# Designing a minibinder against a bacterial PadR protein

The target is a bacterial transcription regulator PadR N-terminal domain-containing protein.

Target sequence: MRFSKEMLKGSAEIIVLKILADENENYGYELIKAIRAQSNDIFHLQEGTLYPLLYRLEKKKYITSTVKKAASGKDRRYYSLTSVGKKILAQGEKEIQAFARGLKNVFHFSL

Starting binder: SSPNLLQQAVDIFKYYYKEGQFGLMFDSLHDLVKKSKANEKQKEEVRAVLRKEFSKIPSFDDEEDIEDFLDIITD

The two are predicted to dock like this:
Amino acid sequence: MRFSKEMLKGSAEIIVLKILADENENYGYELIKAIRAQSNDIFHLQEGTLYPLLYRLEKKKYITSTVKKAASGKDRRYYSLTSVGKKILAQGEKEIQAFARGLKNVFHFSL
Amino acid sequence: SSPNLLQQAVDIFKYYYKEGQFGLMFDSLHDLVKKSKANEKQKEEVRAVLRKEFSKIPSFDDEEDIEDFLDIITD
């Protein structure tokens, strides 16, 4: 199943924050894999979309990052959620839940 | 000079693309442009050469994403 990039991009910020909250920290390649796995292969976020997003989230102070060695021995930039980011995630999660209820009511489907 | 800046940008792109290290590529390119103190004309030249390179990559198939990436690199 595929849907427009605009629909995915509208939620991508909150999805990334959610994955980082669940996993404490992660680096970009593993974030792409985690989003696919946790959405049962419904969400496919490309590297070209992810990395500018991560930069902007860090500039907003929603996430922070450090470079360290991964299990492979290679240097990777690890991202983690800040306290401000946790507040934004909580609000975003409520918004997504309300949006889903609205769609369910308009289209008369069950999730 | 501008030609040296452009060549360094392409070299950094190719190195990190081959390594699969897009996060580090991003850091290195941003740092290159910032330290070069590039004027707006030089920034547009860097954008043009990198735009050509990013356009060849399947995971960078959205023009808006490429421009977003370039905006940040030349910020």

All structures and binding changes here reflect a model's predictions for each variant's interface, not measurements.

## Variant 1

With the binder mutations F26->L and D65->S, the modelled interface holds about level, so the starting design remains the current lead. In helix 2, F26 rests against the target's P52 and Y55, whereas leucine only grazes target Y51. In helix 4, serine gives up D65's salt bridge to target K9 and hydrogen bond to T49. The binder's E64 picks up K9, which may compensate.

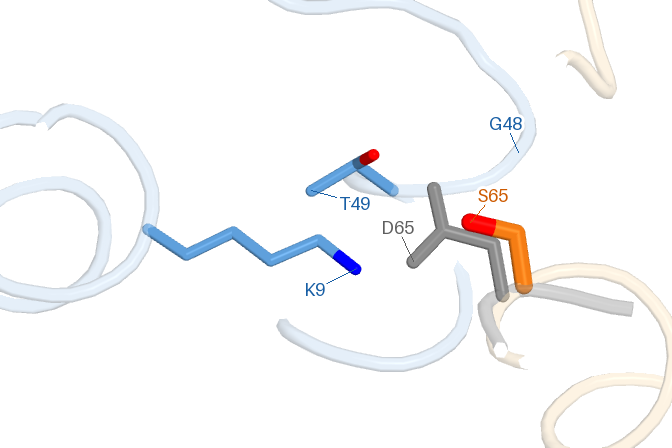
D65->S beside target K9, G48 and T49, with the old side chain gray, the new one orange and target residues blue. Throughout, dashed lines are the polar contacts of just the one model drawn; only those that persist from model to model count as bonds in the text.

## Variant 2

D27->H and F69->W improve the modelled interface, making this the current lead. In helix 2, histidine trades a salt bridge with target R77 for packing against it. In helix 4, F69 meets only target P52, while the larger tryptophan also covers G48 and Y51 and offers its ring NH to G48's backbone. That fit plausibly helps, though neither mutation is tested alone.

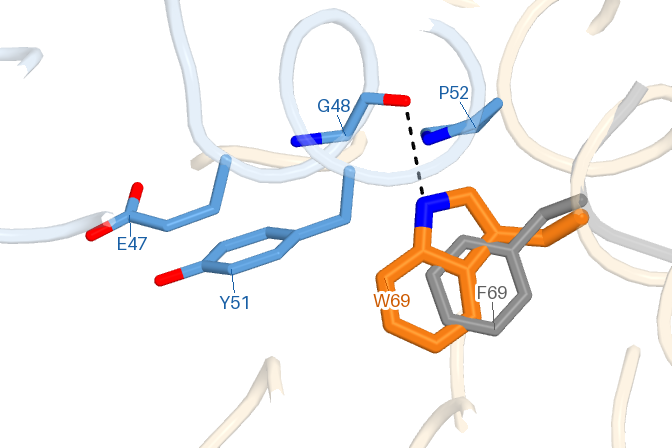
F69->W with target E47, G48, Y51 and P52.

## Variant 3

Adding G23->D and D75->E improves the modelled interface again, and both carry forward. G23, in helix 2, hardly reaches the target, but aspartate nestles against target Y51 and R77 and hydrogen-bonds to R77's backbone. At the binder's C-terminus, D75 has no stable partner. Glutamate, one carbon longer, packs against and hydrogen-bonds to target Y55 and forms a salt bridge with K59.

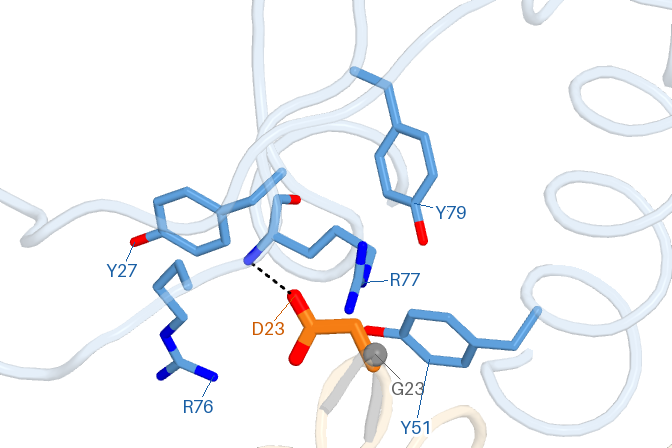
G23->D among target Y51, R76, R77 and Y79.

## Variant 4

Under F22->V and E75->K, the modelled interface deteriorates. F22, in helix 2, spans target E47 and Y51, but valine reaches only Y51. Lysine loses all of E75's contacts, perhaps because it suits the positive target K59 poorly. Variant 3 stays the current lead.

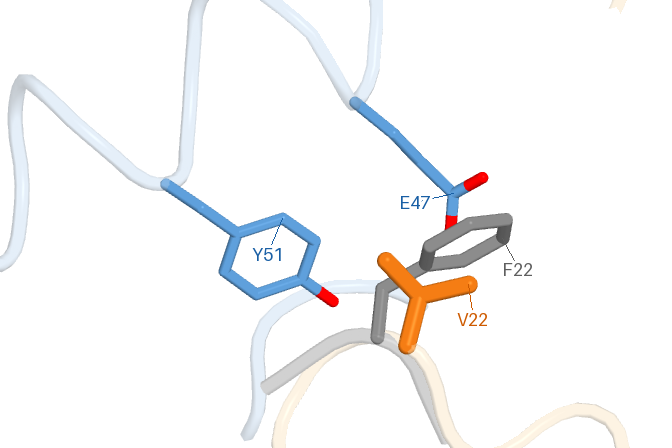
F22->V next to target E47 and Y51.

## Variant 5

D62->W and D65->S leave the modelled interface essentially unchanged, and neither is kept. Both remove salt bridges to target K9. However, tryptophan in the binder's loop leans on target K5, serine retains the hydrogen bond to T49, and the backbone of binder P58 gains one to target Q46. These contacts may offset the losses.

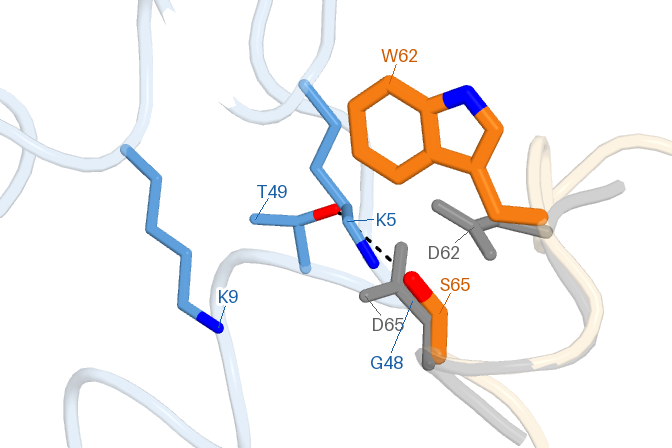
D62->W and D65->S near target K5, K9, G48 and T49.

## Variant 6

Pairing D65->N with D68->A makes the modelled interface deteriorate, so the current lead stands. Helix 4 loses salt bridges to target K9 and R56, respectively, while still touching G48, T49 and P52. Asparagine keeps the same contacts as serine in variant 5, which hints that losing D68's bridge matters.

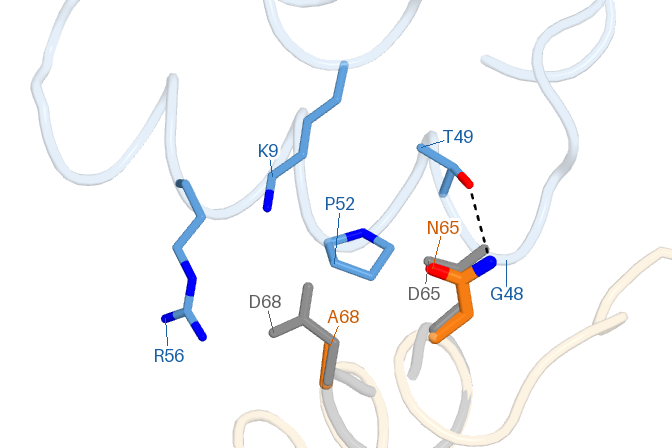
D65->N and D68->A with target K9, T49, P52 and R56.

## Variant 7

Next come D61->N and E75->L, and the modelled interface deteriorates. Neutral asparagine cannot keep the loop's salt bridge from D61 to target K5. Leucine still lies against target Y55, but has no polar group to bond with it or with K59. Either loss could be responsible, and both mutations are dropped.

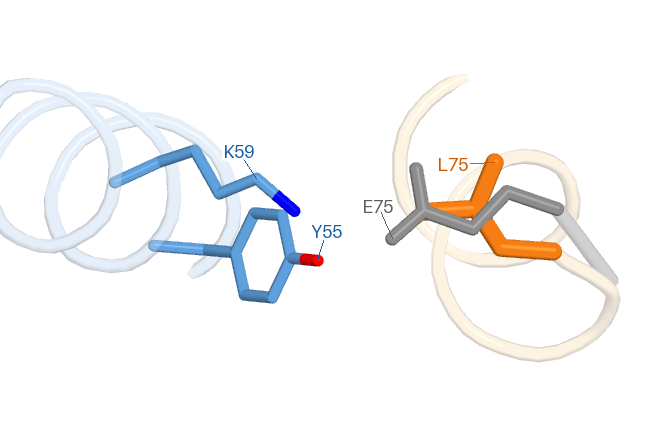
E75->L beside target Y55 and K59.

## Variant 8

With F22->G and D23->G, the modelled interface deteriorates sharply, leaving the current lead in place. Removing these side chains strips away packing against target E47, Y51 and R77, along with the hydrogen bond to R77's backbone. Adjacent glycines may also loosen helix 2.

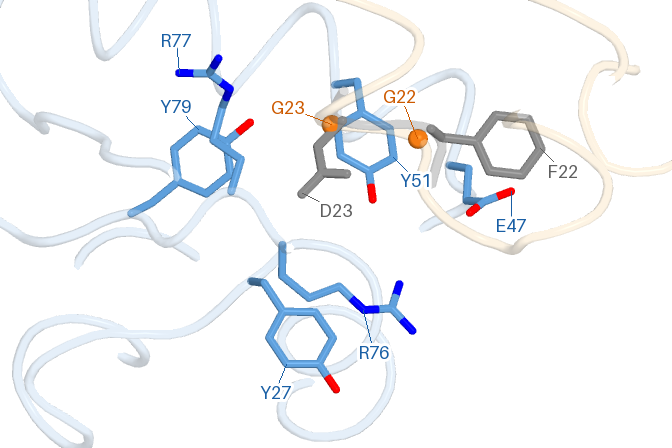
F22->G and D23->G facing target E47, Y51 and R77.

## Variant 9

F22->A and E75->R cause the modelled interface to deteriorate and are set aside. Alanine keeps contact with target Y51 but loses E47, while arginine merely brushes target Y55 and forfeits the K59 bridge. As in variant 4, shrinking position 22 comes with a charge reversal at 75, so their costs cannot be separated.

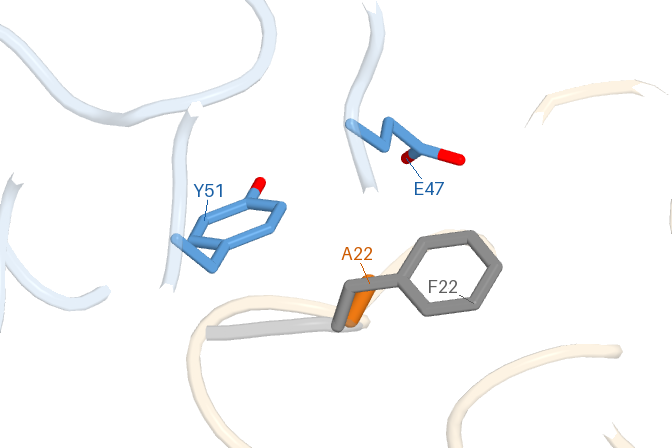
F22->A with target E47 and Y51.

## Variant 10

After G20->Q and D23->K, the modelled interface deteriorates severely, and neither is retained. The binder cannot be placed reliably, so its new contacts are unknown. In the current lead, the backbone of loop residue G20 bonds to target R76, and D23 sits against R77. Lysine may be repelled by those arginines, and the loop may need glycine's flexibility.

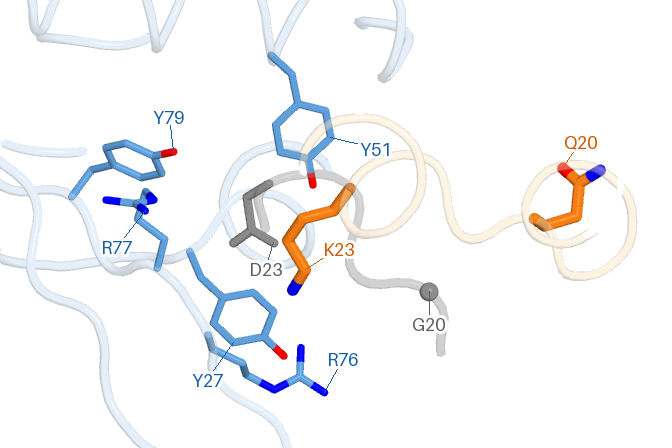
G20->Q and D23->K with target Y51, R76 and R77.

## Variant 11

F26->I and I72->L make little difference to the modelled interface, and the current lead stays. Isoleucine takes over F26's contact with target Y55, while leucine in helix 4 covers target P52 and Y55 just as I72 does. Both sites seem to tolerate these hydrophobic swaps.

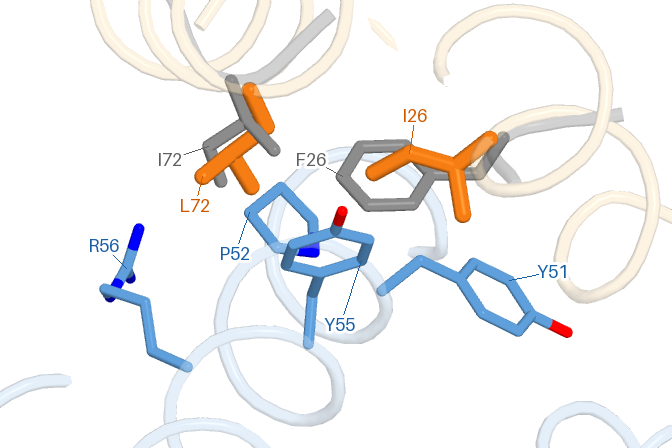
F26->I and I72->L near target Y51, P52 and Y55.

## Variant 12

Combining F26->L with H27->Y improves the modelled interface and gives a new current lead. Position 26 shifts its packing from target Y55 to Y51. Tyrosine loses histidine's hydrogen bond to target R77 but still lies against it, adding contact with Y55 and a hydrogen bond to E58. Its longer reach may complement the smaller leucine.

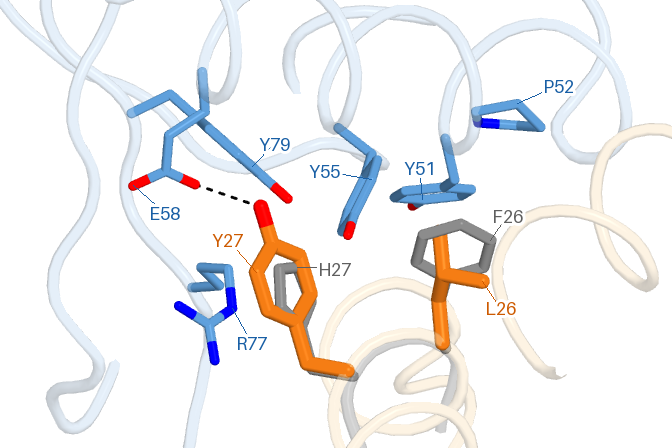
F26->L and H27->Y among target Y51, Y55, E58 and R77.

## Variant 13

With Q21->E and D65->E, the modelled interface deteriorates steeply, and both are discarded. Loop residue 21 loses its hydrogen bond to the backbone of target D75, plausibly because glutamate lacks glutamine's donor group. Neighbouring bonds to target K74, R76 and R77 vanish too. E65 preserves the charge but loses the salt bridges to target K5 and K9, suggesting that length matters.

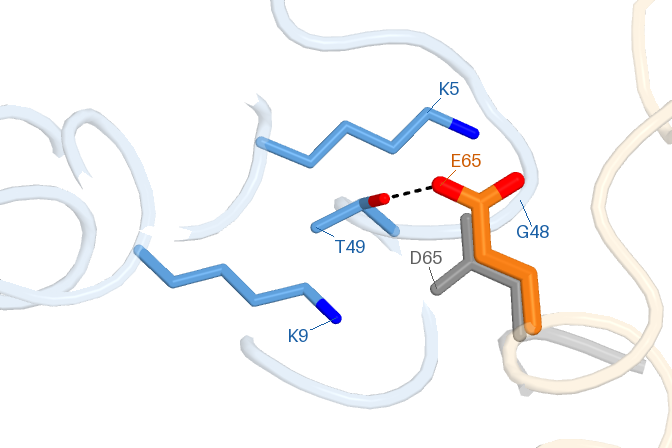
D65->E beside target K5, K9, G48 and T49.

## Variant 14

Q21->Y and L26->K make the modelled interface deteriorate greatly, so variant 12 remains the current lead. Tyrosine rests on target K74 and R76 but loses glutamine's bond to the target's D75 backbone. Lysine gives up leucine's packing against target Y51, and its charge probably suits this aromatic patch poorly.

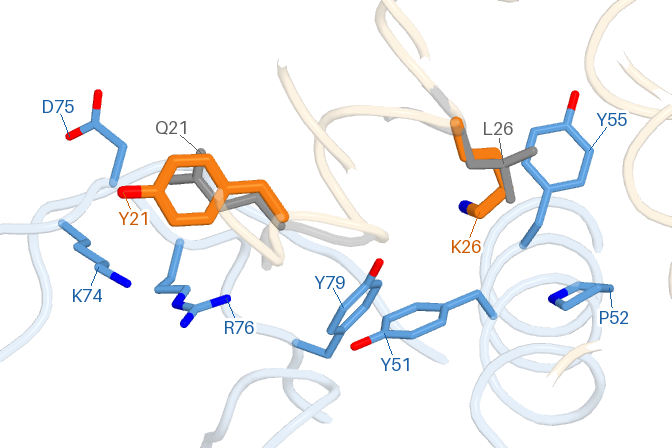
Q21->Y and L26->K with target Y51, Y55, K74, D75 and R76.

## Variant 15

Given L24->Y and L26->F, the modelled interface deteriorates sharply, and the pair is dropped. In helix 2, tyrosine touches target V67 and D75 just as L24 does, while phenylalanine keeps target Y51 and adds Y55. These contacts do not explain the decline.

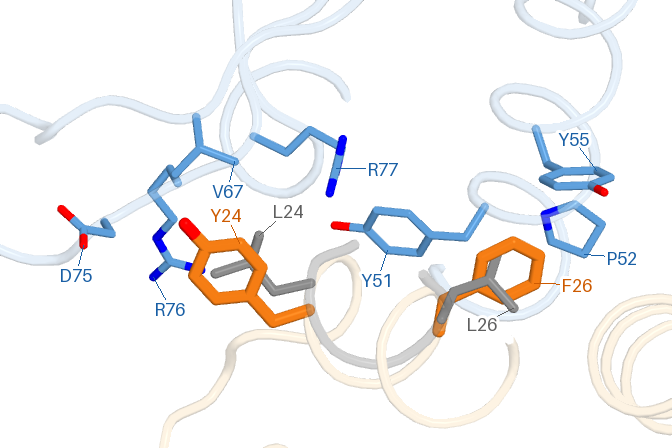
L24->Y and L26->F near target Y51, Y55, V67 and D75.

## Variant 16

S59->Y and I72->W bring a severe deterioration of the modelled interface and are not kept. No dependable binding arrangement emerges. In the current lead, loop residue S59 hydrogen-bonds to target E47, and I72 fits against target P52 and Y55. A large ring may be too bulky at either site.

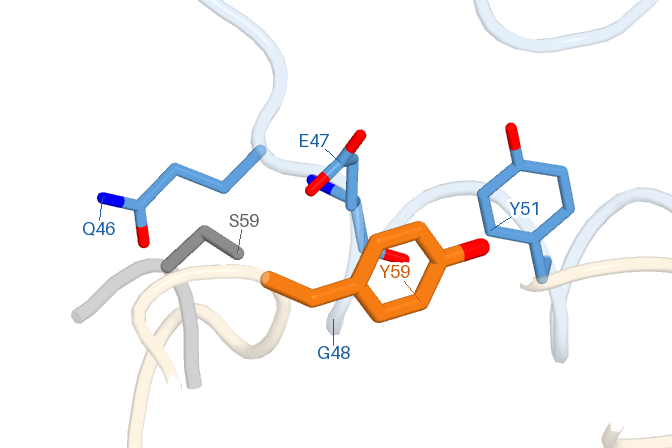
S59->Y laid onto the earlier design's pose, with target Q46, E47, G48 and Y51.

## Variant 17

With D23->W and D61->H, the modelled interface deteriorates, and the current lead holds. Tryptophan touches more of the target, including V67 and D75, but binder L24 loses those same partners. The hydrogen bond to target R77's backbone also goes, as does D61's salt bridge to target K5. Extra bulk seems to displace existing contacts here.

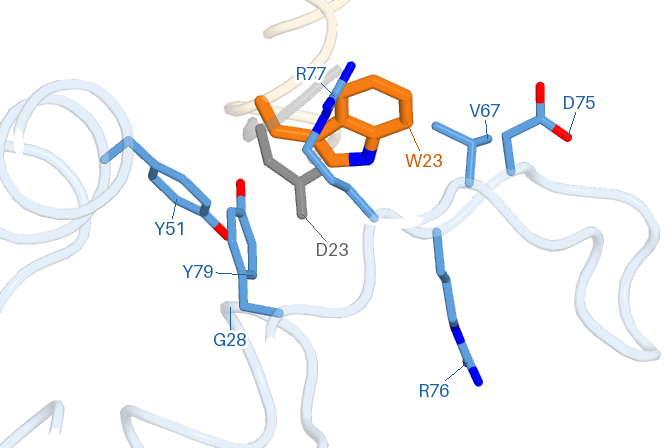
D23->W among target Y51, V67, D75, R76 and R77.

## Variant 18

Introducing L24->H and Y27->Q makes the modelled interface deteriorate, so neither carries forward. Histidine meets target R76 in place of V67 and D75. Glutamine only skims target Y55, losing the tyrosine's packing and its hydrogen bond to target E58. Helix 2 may need more hydrophobic surface than this polar pair provides.

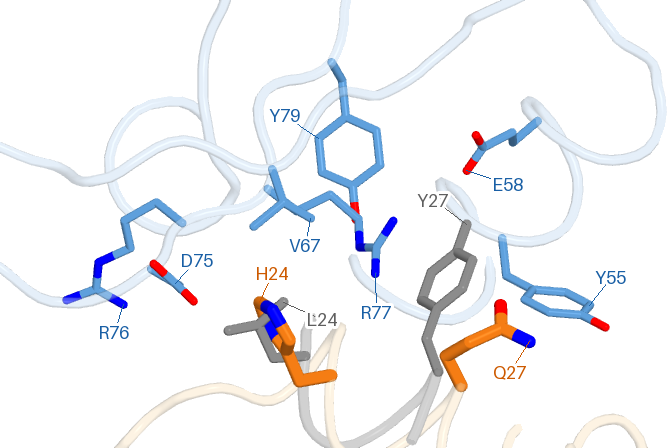
Binder L24->H and Y27->Q with target Y55, E58, V67, D75 and R76.

## What this target wants from a binder

The best design overall is variant 12, whose modelled interface is confidently predicted and far better than the start's. It carries G23->D, F26->L, D27->Y, F69->W and D75->E.

Final binder: SSPNLLQQAVDIFKYYYKEGQFDLMLYSLHDLVKKSKANEKQKEEVRAVLRKEFSKIPSFDDEEDIEDWLDIITE

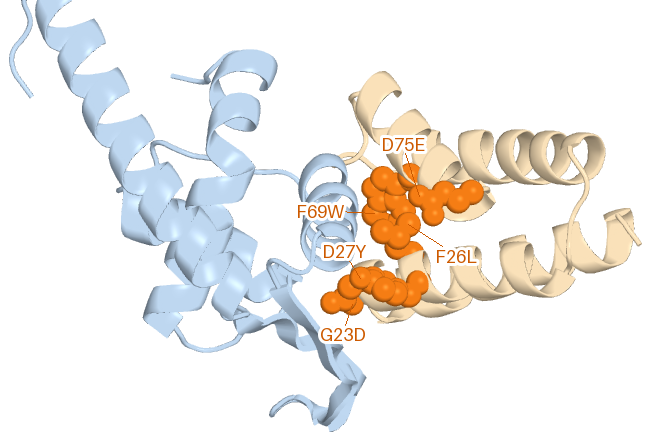
The final complex, with the target pale blue, the binder pale orange and side chains that differ from the start as orange spheres.

The predictions favor a hydrophobic core over the target's Y51, P52 and Y55, built from aromatic binder residues F22, Y27 and W69 and medium-sized L26 and I72. Y27 and W69 each combine packing with a hydrogen bond.

Along the target strand from K74 to R77, they favor hydrogen bonds from binder residues 19 to 21 and a compact aspartate at 23, with leucine at 24 against target V67.

Around the edges, they favor acids: binder D61, D62 and D65 facing target K5 and K9, D68 facing target R56, and E75 reaching target Y55. Not every salt bridge appears essential, since both variants with serine at 65 hold level.

Because mutations come in pairs, individual blame is uncertain. Still, the predictions argue against shrinking binder F22, replacing Q21 or L24, removing the acid at 61 or 68, placing positive charge at 23, 26 or 75, and putting large rings at 23, 59 or 72.